Shaping a nanobody against a Caenispirillum response regulator receiver protein

The surface this nanobody covers is mostly the face of one helix and a neighbouring loop on a response regulator receiver protein from Caenispirillum. The helix offers a tryptophan and a leucine toward one end, small polar residues in the middle and acidic ones at the other end. All structures and outcomes here are computed from a structural model, so they are plausible predictions that no measurement has checked.

Target sequence: MPSAAPSFPGLRVLLAEDNWSIALTMSTMLEDWGCTVVSVAADCASAEDLAATADADCAVLDIELLDGLCYSAAERAAARGMAVIFTSGYDTPPDLPPALRDTPWLVKPVAPAHLQRALQSLLETRNA

Starting nanobody: EVQLVESGGGLVRAGGSLRLSCAASLRRVELRNAVVGWFRQDPGKEREFVAAIRWSDGDTSYPDSVKGRFTISKDNARNAVYLQMNNLKPEDTAVYYCAVLARPPDSPPIQHYWGQGTQVTVSS

Numbering runs sequentially along each chain and follows no antibody scheme. At the start, the binder's CDR1 and CDR2 gather around target Trp20, framework residues lie against the helix, and CDR3 reaches from the helix to target Ser39 and Val40.

The first round changes binder Gln111 to Leu in CDR3, and predicted affinity comes out about even with the start. Neither side chain keeps a lasting contact with the target, which probably explains the indifference. The starting design stays.

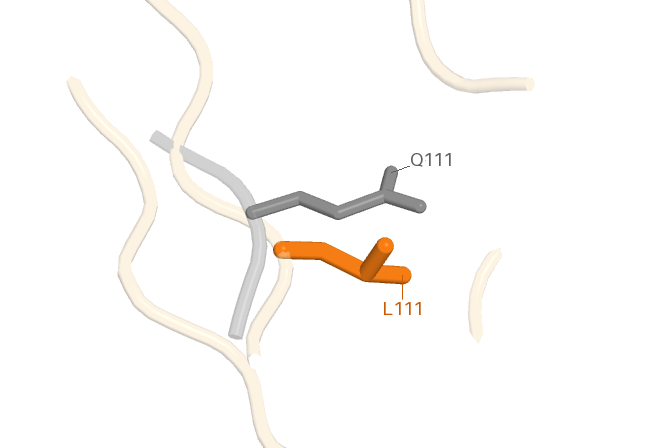
Binder Gln111 to Leu, with the old side chain gray and the new one orange; target residues are blue in the close-ups, but none is near enough to appear here. Only one of the repeated predictions is pictured each time, with dashes for its possible hydrogen bonds; only those that persist from model to model count as bonds in the text.

Round two combines Asp59 to Glu in CDR2 with Pro104 to Leu, Pro105 to Thr and Gln111 to Leu in CDR3. Under these replacements, modelled binding is better. Glu59 still rests against target Trp20, though without the hydrogen bond Asp59 makes. Binder positions 104 and 105 stay off the target, and Leu111 only grazes target Val38. In the framework, Arg47 gains a backbone hydrogen bond to target Asp32 and Phe49 meets target Thr25, while CDR2's Ser61 loses its bond to target Ser21. The binder may be settling differently on the helix, but no single replacement can take the credit. All four carry forward.

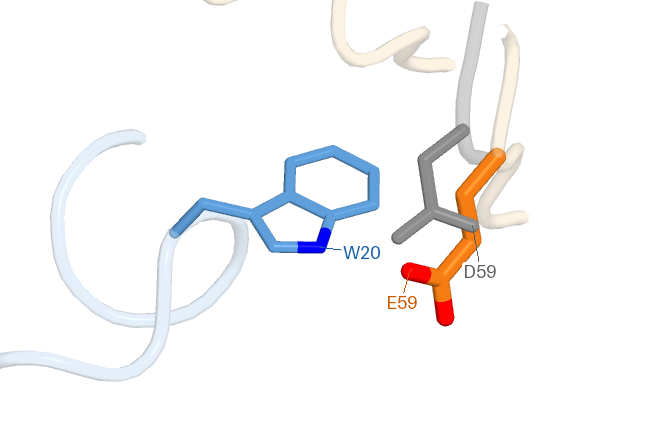
Binder Asp59 to Glu beside target Trp20.

In round three, Pro109 to Gln within CDR3 is predicted to disfavor binding. Both residues merely brush target Val38 and Ser39, so the contacts do not explain the loss. The replacement is dropped.

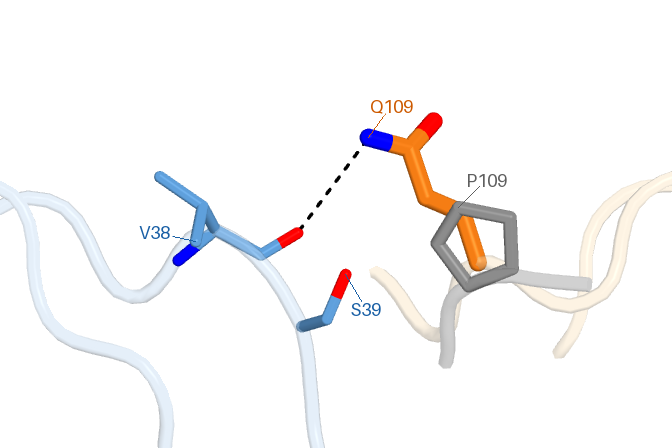
Binder Pro109 to Gln near target Val38 and Ser39.

Round four pairs Ser61 to Leu in CDR2 with Ile110 to Met in CDR3, which in this model appears to leave the binder worse at binding. Beforehand, Ser61 lies against target Trp20, while Ile110 touches target Val40 and makes a backbone hydrogen bond to target Ser39. The variant cannot be placed reliably, so its contacts are unknown and either replacement could be responsible. Neither is kept.

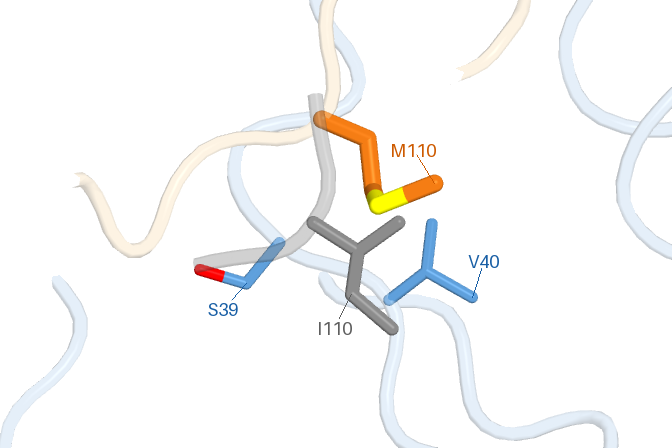
Binder Ile110 to Met with target Ser39 and Val40.

Round five gives the binder His112 to Leu in CDR3, and it is expected to bind far better. His112 lies across target Leu24, Ser27, Thr28 and Glu31, hydrogen bonding to the glutamate. Leu112 gives up that bond and the Leu24 contact but keeps touching the other helix residues. Nearby, binder Ile110 gains a backbone-to-backbone hydrogen bond with target Val40. A reasonable reading is that leucine fits against the helix without the cost of stripping water from a polar ring, and lets CDR3 align with the target loop. This becomes the best design so far.

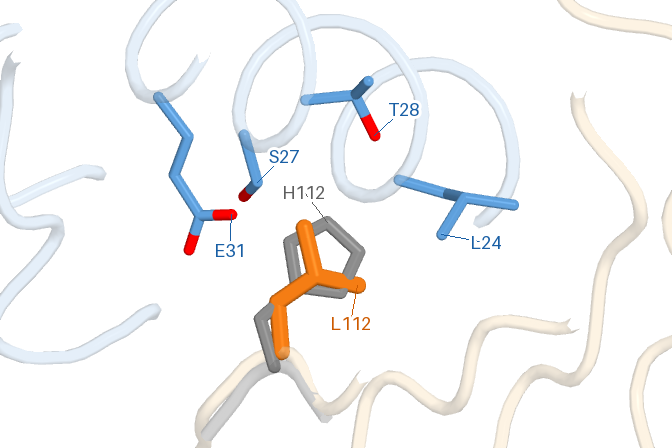
Binder His112 to Leu against target Leu24, Ser27, Thr28 and Glu31.

In round six, Leu112 to Arg yields a binder predicted to grip far less firmly than the best design so far. Arginine looks good locally: it reaches target Leu24, hydrogen bonds to target Ser27 and forms a salt bridge with target Glu31. However, the backbone bond between binder Ile110 and target Val40 disappears, as does a hydrogen bond that binder Glu59 by now makes to target Trp20. Accommodating a long, charged side chain here seems to cost more than its polar contacts repay. Leu112 stays.

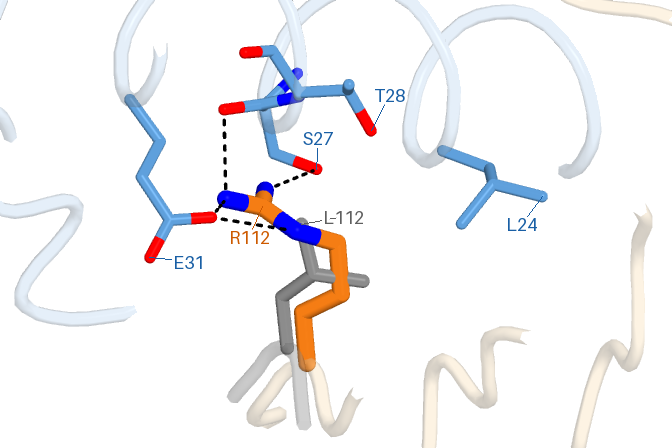
Binder Leu112 to Arg against target Leu24, Ser27, Thr28 and Glu31.

Round seven makes Ile53 to Thr in CDR2 and Pro109 to Lys in CDR3. Set against the best design so far, its computed affinity comes out ahead. Thr53, like the isoleucine, only skims target Trp20, whereas Lys109 settles against target Ser39, which proline hardly reaches. Binder Arg47 also picks up target Thr28, and binder Leu112 loses touch with target Glu31. Lysine's long side chain may supply packing that glutamine does not, but neither replacement is tested alone. Both carry forward.

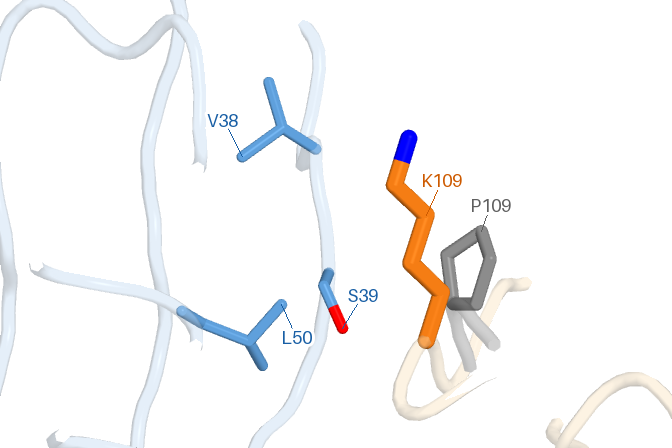
Binder Pro109 to Lys near target Val38, Ser39 and Leu50.

Round eight tries Arg54 to Phe in CDR2, and predicted binding is essentially unaffected. Either side chain lies against target Trp20. Binder Asn33 and Leu101 gain contact with that tryptophan, and binder Pro108 with target Ser46. Meanwhile binder Val35, Phe39 and Ala52 lose target Leu24, Thr25 and Trp20, respectively. Packing appears to be redistributed without net benefit, and Arg54 remains.

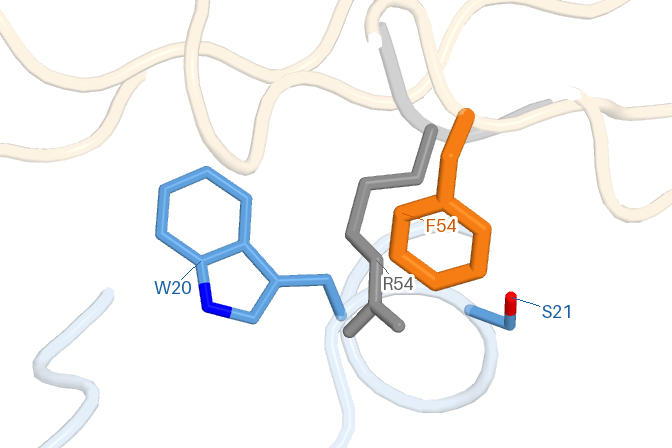
Binder Arg54 to Phe beside target Trp20 and Ser21.

Round nine introduces Glu59 to Tyr, Leu101 to Phe, Ile110 to Leu and Leu112 to Ile within the binding loops, and together they are predicted to strongly disfavor binding. The original residues span the site: Glu59 holds target Trp20, Leu101 covers target Ala23 and Leu24, Ile110 pairs with the target loop, and Leu112 meets target Ser27 and Thr28. No trustworthy bound arrangement emerges for the variant. Added bulk and altered branching may spoil the fit, though the blame cannot be divided. The set is discarded.

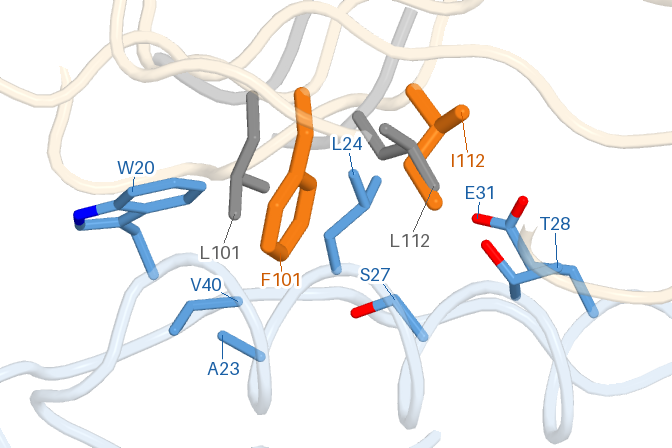
Binder Leu112 to Ile and Leu101 to Phe among target Trp20, Ala23, Leu24, Ser27, Thr28, Glu31 and Val40.

Round ten brings Thr53 to Trp and Thr60 to Phe in CDR2, with Pro108 to Trp and Ile110 to Val in CDR3. In this model, they appear to leave the binder far worse at binding. The CDR2 aromatics only graze target Trp20, as the threonines do. Trp108 keeps proline's contact with target Leu50 and adds target Ser46 and Asp49, hydrogen bonding to the latter. Val110 preserves isoleucine's backbone bonds and its contact with target Val40. These contacts do not account for the drop, a reminder that touching more of the target need not help. Nothing is kept.

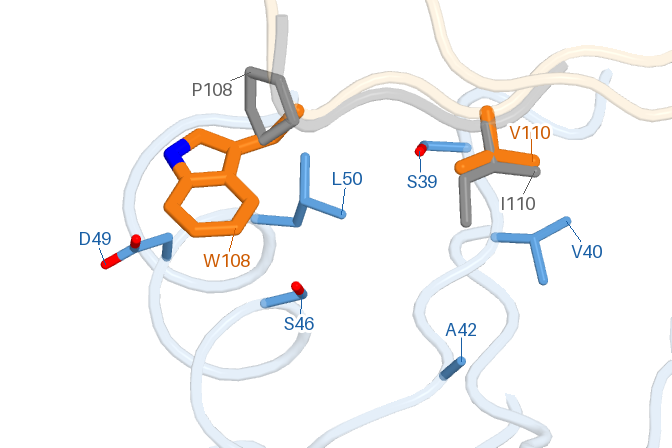
Binder Ile110 to Val and Pro108 to Trp with target Ser39, Val40, Ala42, Ser46, Asp49 and Leu50.

If the binder is given Ile110 to Tyr alone, as in round eleven, it is expected to bind far worse. Tyr110 still leans on target Val40 and keeps the backbone hydrogen bond to target Ser39, but the backbone-to-backbone bond with Val40 is gone. The large ring probably keeps the two main chains from lining up, which would be a side chain controlling a bond it takes no part in. Ile110 stays.

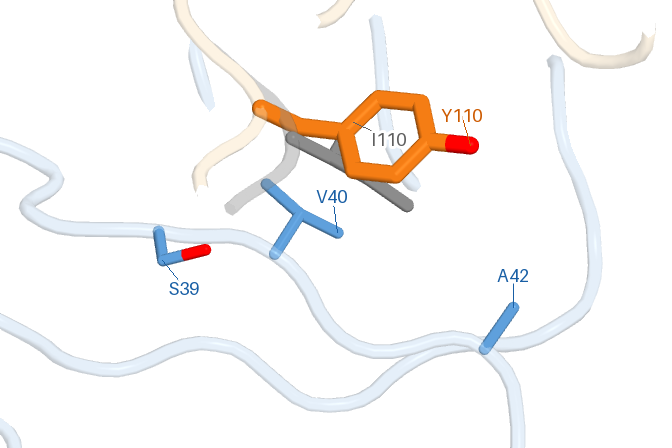
Binder Ile110 to Tyr with target Ser39, Val40 and Ala42.

Round twelve, Pro108 to Gln with Leu111 to Val in CDR3, yields a binder with a much weaker predicted grip. Proline's packing against target Leu50 gives way to glancing contacts, and Val111 loses leucine's light touch on target Val37, Val38 and Ser39. Binder Ile110 gains packing on target Ser39, but in the framework Glu46 lets go of target Asp32 and Trp33, and Arg47 of target Thr28. Such distant losses suggest that the whole binder shifts. Both replacements are dropped.

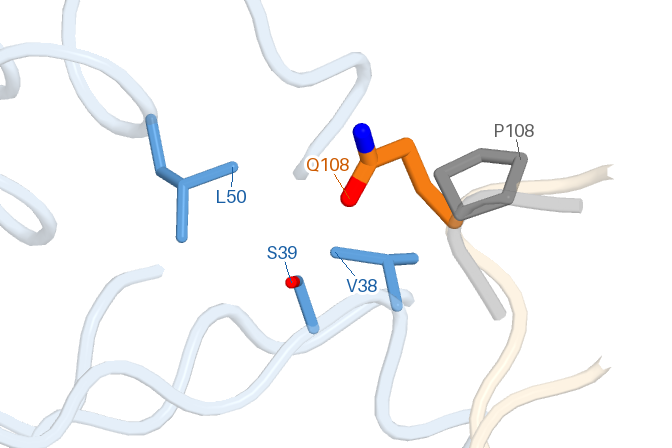
Binder Pro108 to Gln near target Val38, Ser39 and Leu50, with the old binder laid onto the new pose.

Round thirteen changes Val35 to Ile in CDR1, and modelled affinity comes out about level with the best design so far. Both side chains touch target Trp20 and Leu24, so the extra carbon seems to be tolerated without reaching anything new. Val35 is retained.

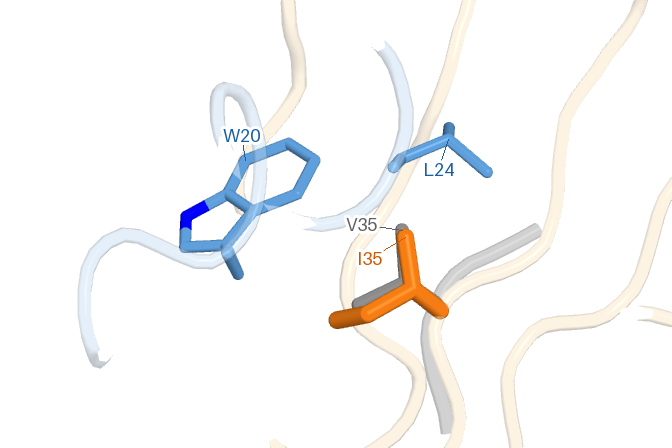
Binder Val35 to Ile against target Trp20 and Leu24.

Round fourteen combines Arg54 to Val and Ser61 to Trp in CDR2 with Ile110 to Gln and Leu111 to His in CDR3. Under these replacements, computed binding is far worse. Before the change, Arg54 and Ser61 flank target Trp20, with Ser61 again bonded to target Ser21, while Ile110 and Leu111 run along the target loop. The model finds no dependable placement afterward. Crowding at binder position 61 and lost nonpolar packing at 110 are plausible causes, but neither is isolated. The best design so far stands.

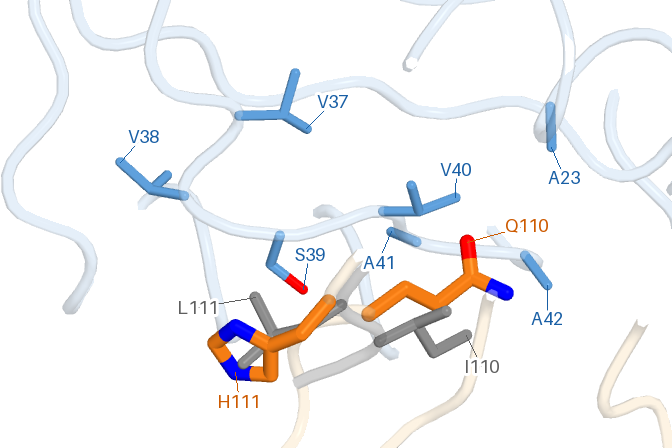
Binder Ile110 to Gln and Leu111 to His near target Ala23 and Val37 through Ala42, with the variant laid onto the earlier design's pose.

In round fifteen, Thr53 to Tyr, Glu59 to Ser, Pro108 to Lys and Leu112 to Val within the binding loops are predicted to heavily disfavor binding. Tyr53 and Ser59 have no lasting hold on target Trp20, and Lys108 none on target Leu50. Val112 touches target Leu24 in place of Ser27 and Thr28, while binder Val35 loses that leucine. The interface seems to loosen at several points at once, and the set is rejected.

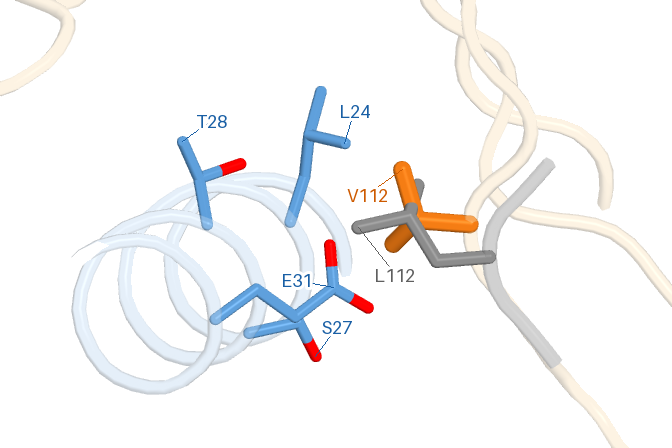
Binder Leu112 to Val with target Leu24, Ser27, Thr28 and Glu31.

The best design overall is the one from round seven, carrying Ile53 to Thr, Asp59 to Glu, Pro104 to Leu, Pro105 to Thr, Pro109 to Lys, Gln111 to Leu and His112 to Leu. It is predicted to bind far better than the start, and its interface is modelled with confidence.

Final nanobody: EVQLVESGGGLVRAGGSLRLSCAASLRRVELRNAVVGWFRQDPGKEREFVAATRWSDGETSYPDSVKGRFTISKDNARNAVYLQMNNLKPEDTAVYYCAVLARLTDSPKILLYWGQGTQVTVSS

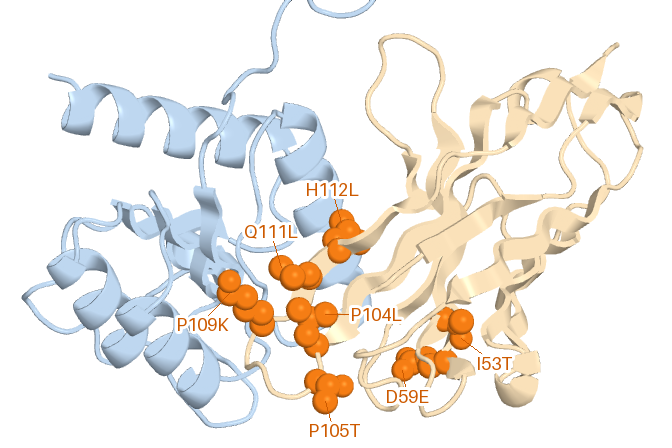
The whole final complex, with the target pale blue, the binder pale orange and side chains that differ from the start as orange spheres.

For this target, the predictions favor leucine at binder position 112, against target Ser27 and Thr28, over histidine or arginine. They also favor keeping binder Ile110, with its backbone bonds to target Ser39 and Val40, alongside Pro108 on target Leu50 and Lys109 on target Ser39. Around target Trp20, the favored binder has compact Val35 and Ala52, an arginine or phenylalanine at 54, and hydrogen-bonding Glu59 and Ser61. Its nonpolar Phe39, Phe49, Leu101 and Trp114 cover the helix, while Arg47 pairs with target Glu31 and Asp32 and Glu46 bonds to target Trp33. The predictions argue against tyrosine at binder position 110, glutamine at 109, replacing several well-seated residues at once, and gaining a salt bridge at the expense of the backbone pairing with the target loop.